Substitutions in a 75-residue minibinder against a sensor histidine kinase

The target is a sensor histidine kinase from *Nitrosomonas*, and the sequence used here may be only one domain of it.

Target sequence: MENFICKVIPDQLEILIENIITNAITYSHENTSVEISSRVDRNNLHANITITDHGIGIEDKDLPNIFNEYFYSPRAALHNKATSGIGLSIVKIAAENNQLRIKVVSEPGAGTTFTIIFSAIELPLATGISTSINSINTYLS

Starting binder sequence, the first template: EFSLSQIEELIEKIKEILKEAVKEEDEDPDSLTIEFEQPNENGRPLTVKINAKAAKVIIKLIIRLFKVSLGVELV

Backbone model:
Amino acid sequence: MENFICKVIPDQLEILIENIITNAITYSHENTSVEISSRVDRNNLHANITITDHGIGIEDKDLPNIFNEYFYSPRAALHNKATSGIGLSIVKIAAENNQLRIKVVSEPGAGTTFTIIFSAIELPLATGISTSINSINTYLS
Amino acid sequence: EFSLSQIEELIEKIKEILKEAVKEEDEDPDSLTIEFEQPNENGRPLTVKINAKAAKVIIKLIIRLFKVSLGVELV
Repeated sequence: MENFICKVIPDQLEILIENIITNAITYSHENTSVEISSRVDRNNLHANITITDHGIGIEDKDLPNIFNEYFYSPRAALHNKATSGIGLSIVKIAAENNQLRIKVVSEPGAGTTFTIIFSAIELPLATGISTSINSINTYLS
Repeated sequence: EFSLSQIEELIEKIKEILKEAVKEEDEDPDSLTIEFEQPNENGRPLTVKINAKAAKVIIKLIIRLFKVSLGVELV
């Protein structure tokens, strides 16, 4: 995979991903899988990570609130799923700090998909008001 | 720089840990499988499909794998 530059604090990205994966594991039914995928689109300078579980899902009424601090899921309690309820608020904070977008798609009884969307920054090829000659003289044009 | 060798090394480490977990858990081998599809130049995803129980065992390694695959360590 080709590298591209994302302006992201590595430790905060790790915490963000860990909390989403842990959430997927916690709410998964036994003998189901968790699917984790990444994609880099260098043409449009975007990347994403998608985490899909096949667990209890999230009701539509709760989707706007899942990132709120102190959100409690009665549905998770009814399915005997232990949760602290604070992991997703950390995801929201880390995403805001790093200009990441988080998408959630869920269907009760079928599972949940979280998508983390990264925007790459452009490489600074002409940052110094460098002339076209300087850009050509990088010997790469 | 990160490369196919780094990804392959992490994948092999994950496979070894899961082999031990299957023996200890007396699990159905299919329930602890990992499927990998490595990205290419056109941005094909790196995909991991893993049983939720197995994911608990190796969650930190999974996170490291995706950090390496995206190259986000460059910030």

Every structure and every outcome below is computed; no measured affinity supports any of them, so they are to be read as predictions.

The first design makes three substitutions in the binder, F2H + P39M + L46Y, and is predicted to bind more weakly than the starting template. Positions 2 and 39 have no steady contact with the target in the template. L46, on the binder's second strand, pairs backbone to backbone with the target's S38. With the substitutions in place, the model finds no placement it can trust, so the new contacts cannot be read. Tyrosine is much bulkier than leucine and may fit poorly beside the paired strands, but the three changes are not separated. The starting template stays.

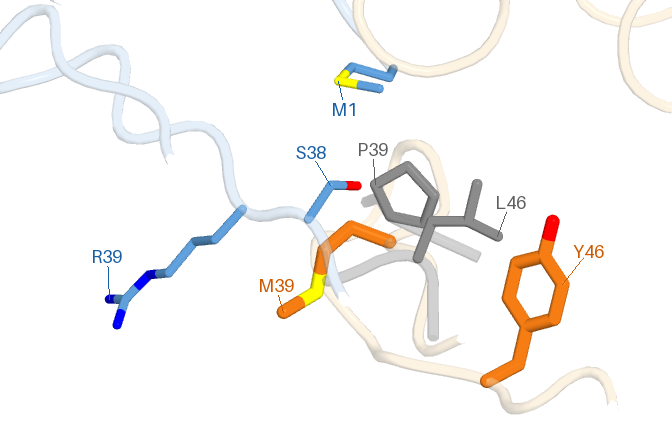
L46Y and P39M modelled onto the template's pose, with the target's M1, S38 and R39; the old side chains are gray, the new ones orange and the target's residues blue. The close-ups each come from a single predicted structure, whose polar contacts are dashed; the discussion ignores those that don't recur across predictions.

The next design combines F2Y + L70V, and its predicted affinity decreases. F2 again starts without a steady contact. L70, on the binder's second helix, rests against the target's S38, I49 and F118. Once more no reliable placement emerges. Valine is shorter than leucine and probably fills the space near F118 less well, although F2Y could also contribute. The template is unchanged.

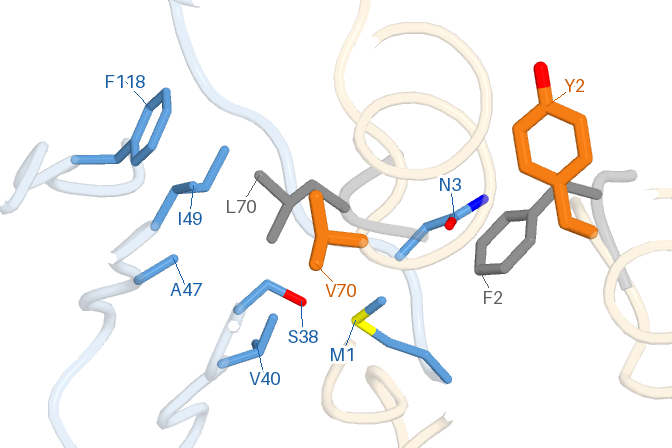
L70V and F2Y modelled onto the template's pose, near the target's M1, N3, S38, V40, A47, I49 and F118.

A single substitution follows, V48M, and the design is predicted to bind more tightly. Position 48 sits on the second strand, where its backbone bonds to the backbone of the target's I36. That bond remains, and the methionine side chain now also touches I36. The likely reason is reach: methionine is longer than valine and equally at home against a nonpolar neighbor. Because V48M is the only change, the predicted gain belongs to it, and M48 enters the template.

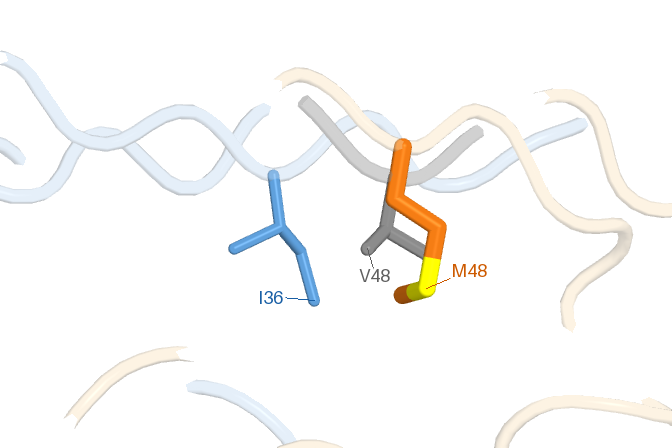
V48M beside the target's I36.

Two helix positions change together in A52L + F66Y, and predicted affinity decreases sharply. In the template, the backbone of A52 pairs with that of the target's T32, while F66 lies against the target's I36, S37 and S38. The model has no dependable pose for the new pair. Leucine is considerably larger than alanine and may crowd the start of the helix, but this design alone cannot say which substitution does the harm. The template keeps A52 and F66.

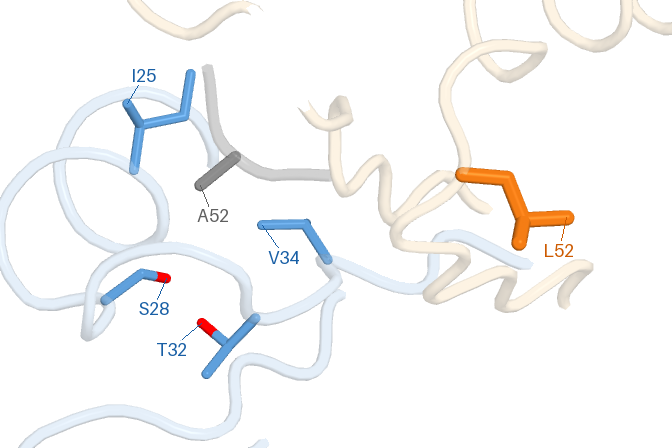
A52L modelled onto the template's pose, with the target's I25, S28, T32 and V34.

The next design carries N42G + P45D + I59L and is predicted to bind more tightly. Position 42 has no steady contact before or after. P45, on the second strand, touches the target's R39; D45 keeps that contact, and its side chain also hydrogen-bonds to the backbone of the target's V40. On the second helix, I59 touches the target's I21 and T22, whereas L59 keeps only I21. The binder shifts slightly, and L46, through its backbone, and T47 both gain hydrogen bonds to R39. A negative aspartate beside a positive arginine is a plausible source of the gain, but the three edits are not tested apart. All three join the template.

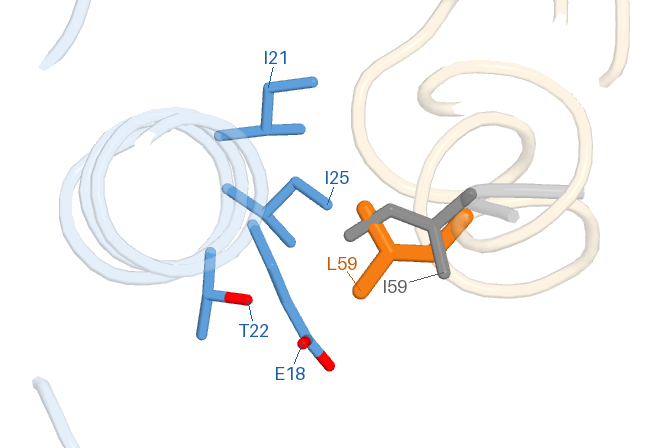
I59L on the second helix, with the target's E18, I21, T22 and I25.

Now the second strand changes at two neighboring sites, G42I + R44L, and predicted affinity decreases. I42 gains contact with the target's R42, and L44 reaches the target's I129, where R44 had made only a glancing contact with S38. The pose moves, and the first helix picks up contacts with the target's I133 and L140. Meanwhile M48 loses its side-chain contact with I36, and I50 loses the one with V34. The new nonpolar contacts perhaps come at the expense of a well-seated strand. The template keeps G42 and R44.

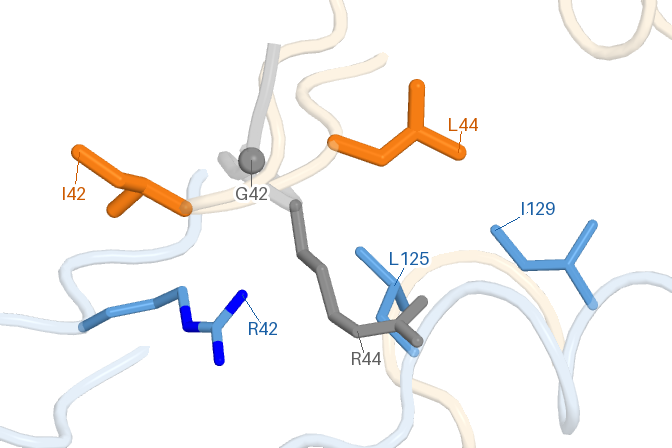
R44L and G42I, with the target's R42, L125 and I129.

Three substitutions make up the next design, D45I + M48K + K53I, which is predicted to bind far more weakly. D45 had been touching R39 and bonding to the backbone of V40, M48 had been sitting on I36, and K53 had only a slight contact with the target's E30. No trustworthy pose remains. Lysine puts a positive charge where methionine met a nonpolar isoleucine, which is one likely fault; the loss of aspartate near R39 may be another. The template is retained.

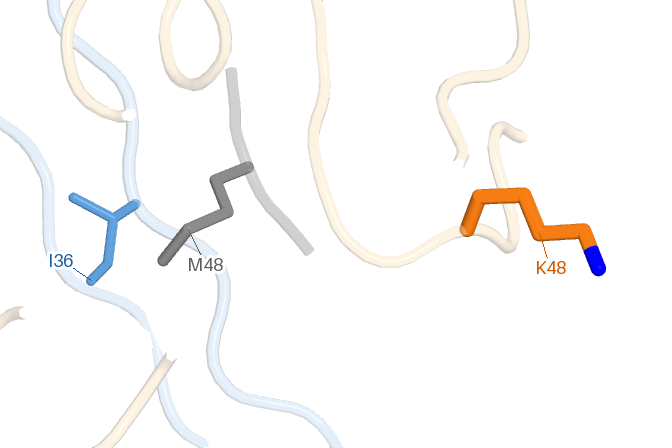
M48K modelled onto the template's pose, beside the target's I36.

The design with L4E + P39D + G43V is predicted to bind more tightly. Positions 4 and 39 lack steady contacts both before and after. V43, at the edge of the second strand, is different: glycine touches nothing there, while valine rests on the target's R39 and D41. Nearby, the backbones of G42 and R44 now pair with those of the target's R42 and V40, and the backbone of E41 bonds to N43. The hydrogen bonds from D45 to V40, and from L46 and T47 to R39, disappear. Valine supplies a side chain where glycine has none, which may help this edge to settle, though the other two edits cannot be excluded. All three are carried forward.

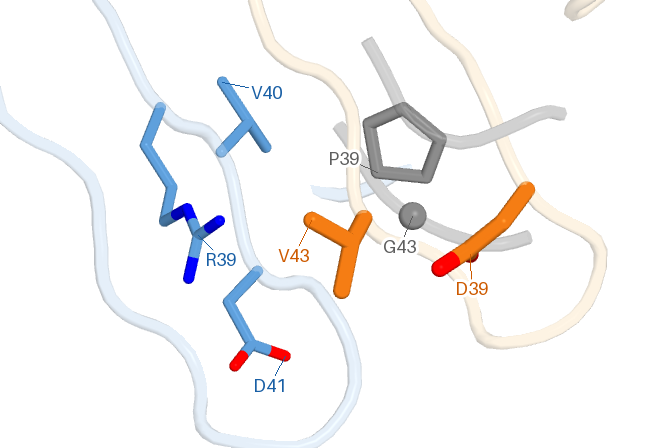
G43V and P39D, with the target's R39, V40 and D41.

Position 70 returns alone as L70M, and predicted affinity is essentially unchanged. Leucine touches the target's S38, I49 and F118; methionine keeps I49 and F118, gives up S38 and adds V40 and A47. The binder's F66 also loses its contact with I49. Both side chains are nonpolar and of similar size, which probably explains the even result. With no gain, L70 stays in the template.

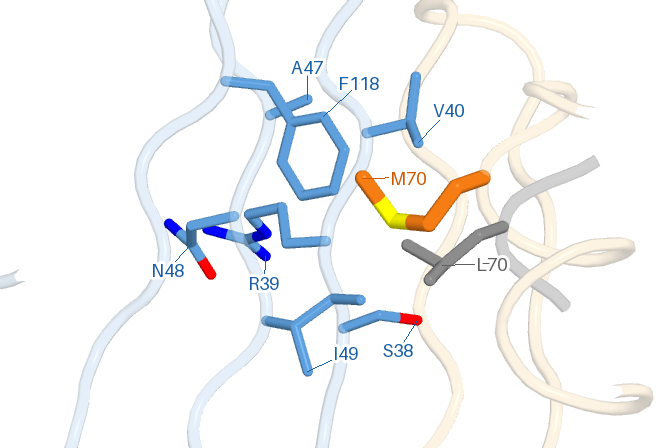
L70M among the target's S38, R39, V40, A47, N48, I49 and F118.

I14V + M48F + K67R gives a design predicted to bind far more weakly. I14, on the first helix, has no steady contact in either version, and F48 keeps the backbone pairing with the target's I36. The clearest change is on the second helix: K67 forms a salt bridge with the target's E14, and R67 has no steady contact. The pose also shifts, moving L59 from I21 to I17. Loss of the salt bridge fits the prediction, but arginine is also positive, so charge alone does not account for it, and the blame cannot be divided. The template is kept.

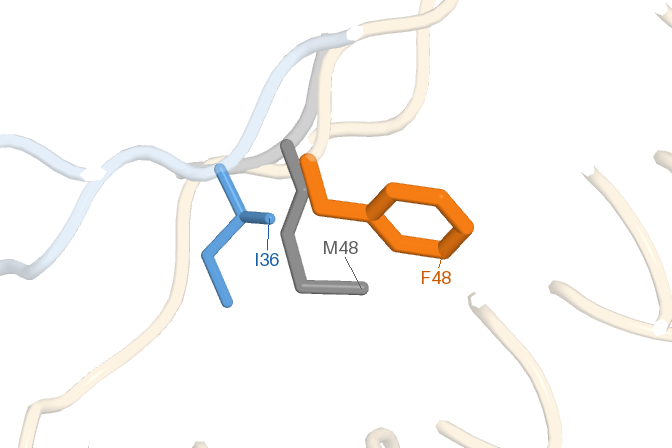
M48F beside the target's I36.

In the next design, L70N + E73T, predicted affinity falls by a large margin. N70 still touches the target's V40 and F118 but no longer S38 or I49. T73, near the binder's end, makes only slight contact with N3, F4 and C6. Elsewhere, F66 loses I49 and S69 loses its hydrogen bond to S38. Asparagine is polar and probably suits the surroundings of F118 less well than leucine, though E73T remains a possible contributor. Neither substitution is adopted.

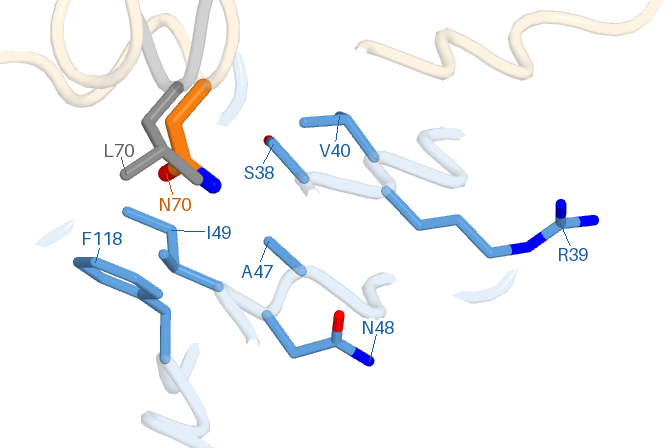
L70N among the target's S38, R39, V40, A47, N48, I49 and F118.

F66Y now appears by itself, and the design is predicted to bind about as tightly as the template. Y66 keeps every contact of F66, with I36, S37, S38 and I49, and its side chain adds a hydrogen bond to the backbone of I36. T47 loses its contact with S37. Tyrosine retains the aromatic ring, which is likely why it is tolerated. This also casts more suspicion on A52L in the earlier pairing, although the template was different then. F66 stays.

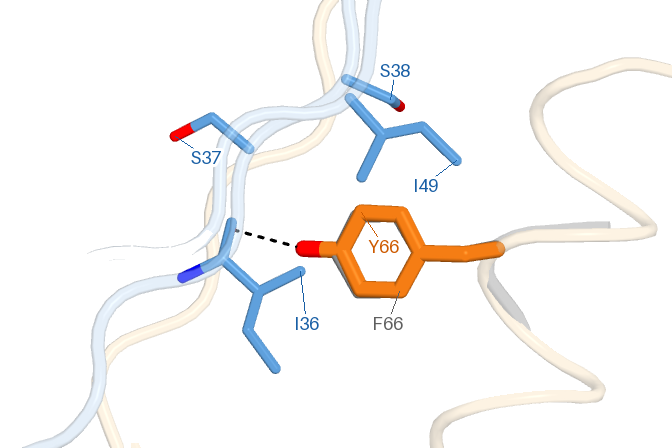
F66Y, with the target's I36, S37, S38 and I49.

Another single substitution, I50L, leaves predicted affinity practically level. Position 50 is on the second strand, and its backbone pairs with that of the target's V34 in both versions. Isoleucine and leucine are equally large and nonpolar, so a small effect is unsurprising. The template retains I50.

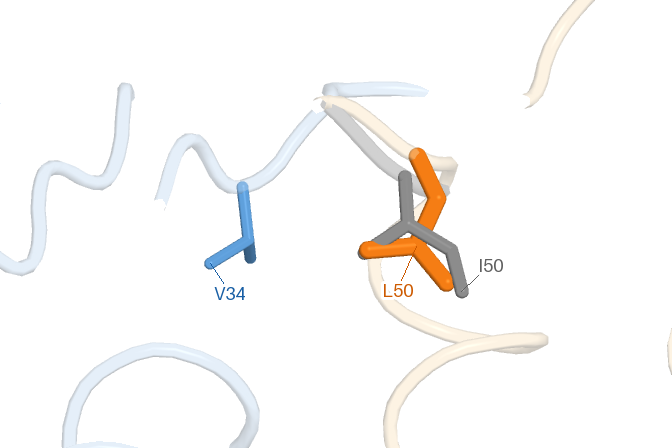
I50L beside the target's V34.

A52N + R64Y + E73Q also brings no real change in predicted affinity. N52 keeps the backbone pairing with the target's T32, and its side chain adds hydrogen bonds to S28 and to the backbone of H29. Positions 64 and 73 have no steady contacts before or after. Elsewhere, E1 gains a salt bridge with the target's R42, while G42 loses its backbone pairing there and S69 its bond to S38. Polar gains and losses may roughly cancel. The template does not change.

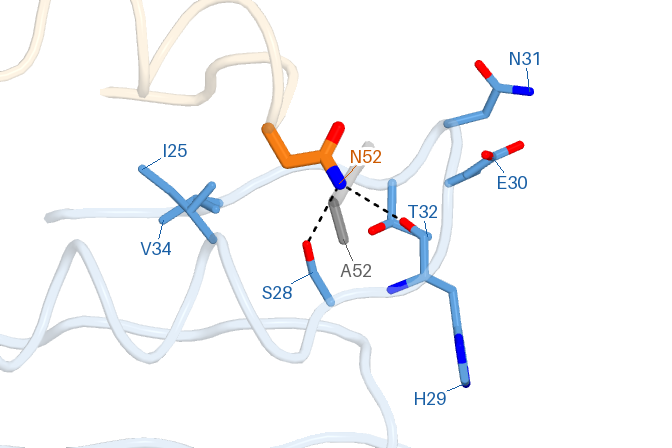
A52N, with the target's I25, S28, H29, E30, N31, T32 and V34.

The same helix position takes a different side chain in E1S + A52V, and the design is predicted to bind more tightly. S1 makes only a faint contact with the target's T131. V52 holds the backbone pairing with T32 and adds side-chain contacts with I25, S28 and S33. Valine offers more nonpolar surface than alanine, a reasonable explanation for the gain, though E1S was not tested apart from it. Both substitutions enter the template.

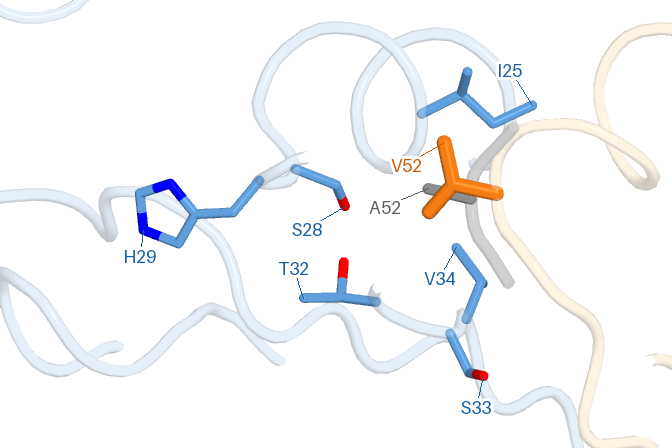
A52V, with the target's I25, S28, H29, T32, S33 and V34.

With L46I, predicted affinity stays about the same. The backbone pairing between position 46 and the target's S38 survives. Contacts are lost elsewhere, from T47 to S37, L59 to E18 and F66 to I49, and the contact picture does not explain why these losses cost nothing in the prediction. L46 remains.

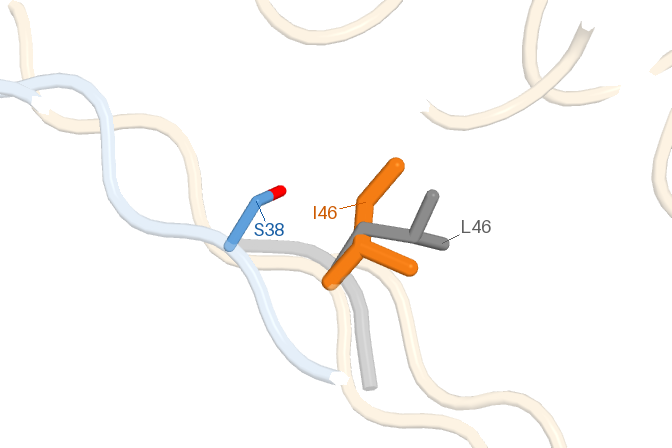
L46I beside the target's S38.

R44V + L46N + F66R is predicted to bind far more weakly. The template pairs R44 and L46 through their backbones with the target's V40 and S38, and sets F66 against I36, S37, S38 and I49. The model cannot place the altered binder with any assurance. Arginine brings a charge to a site where an aromatic ring meets two isoleucines, a probable weakness, but the strand changes may matter too. The template stands.

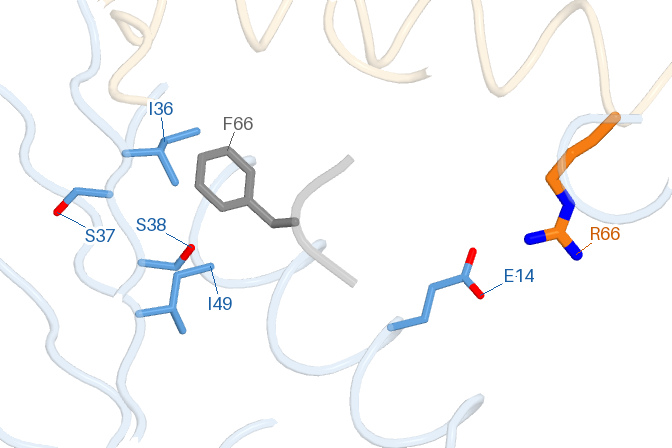
F66R modelled onto the template's pose, near the target's E14, I36, S37, S38 and I49.

K67R + V72I leaves predicted affinity about where it was. R67 keeps the salt bridge with the target's E14 and also touches L13. I72, in the closing loop, exchanges V8 and L13 for F4, C6 and F118, and the backbone of E73 pairs with that of F4. In return, K60 loses its salt bridge with E14, F66 its contact with I49, and L70 its contact with S38. Arginine and lysine share a positive charge, which fits the retained bridge. The template keeps K67 and V72.

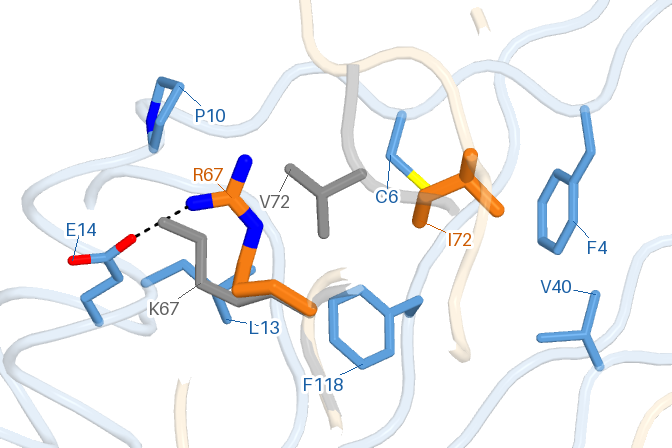
V72I and K67R, with the target's F4, C6, P10, L13, E14, V40 and F118.

The best design is therefore the template that gained E1S + A52V. It also carries L4E, P39D, N42G, G43V, P45D, V48M and I59L, and it is predicted to bind far more tightly than the starting binder.

Best binder sequence: SFSESQIEELIEKIKEILKEAVKEEDEDPDSLTIEFEQDNEGVRDLTMKINVKAAKVILKLIIRLFKVSLGVELV

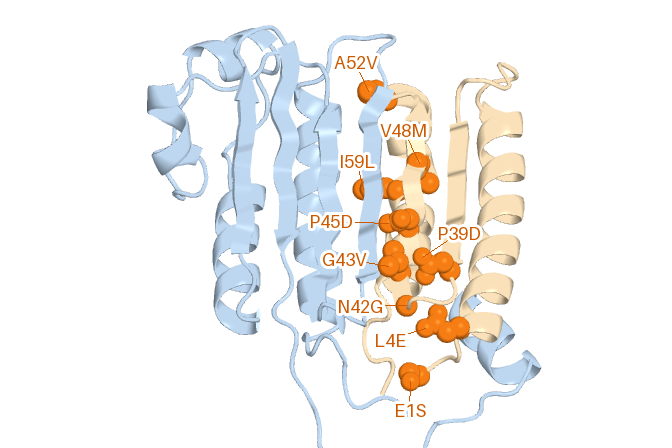
The whole complex, with the target pale blue, the binder pale orange and the side chains that differ from the starting binder shown as orange spheres.

What does this target want from a binder? The predictions favor a second strand that pairs by backbone with the target's strand from V34 to R42, through binder positions 42, 44, 46, 48 and 50. Position 48 does best with methionine, the one gain isolated to a single substitution. Positions 46 and 50 accept either leucine or isoleucine. At the strand's edge, valine at 43 and aspartate at 45, which forms a salt bridge with the target's R39 in the best design, both arrived in favorable groups, so their separate worth is unproven.

On the second helix, position 66 calls for an aromatic side chain, phenylalanine or tyrosine, and position 70 for a nonpolar one as long as leucine or methionine. Position 52 favors a modest side chain such as valine; asparagine is tolerated, and leucine is suspect. Leucine at 59 rests on the target's E18 and I21. Lysines at 60 and 67 suit the target's acidic E14 and E18, and arginine at 67 can serve when its bridge to E14 holds.

The predictions advise against charge at 48 or 66, and against shortening position 70 or making it polar. Those warnings come from designs with several substitutions, so they are sound cautions rather than settled rules.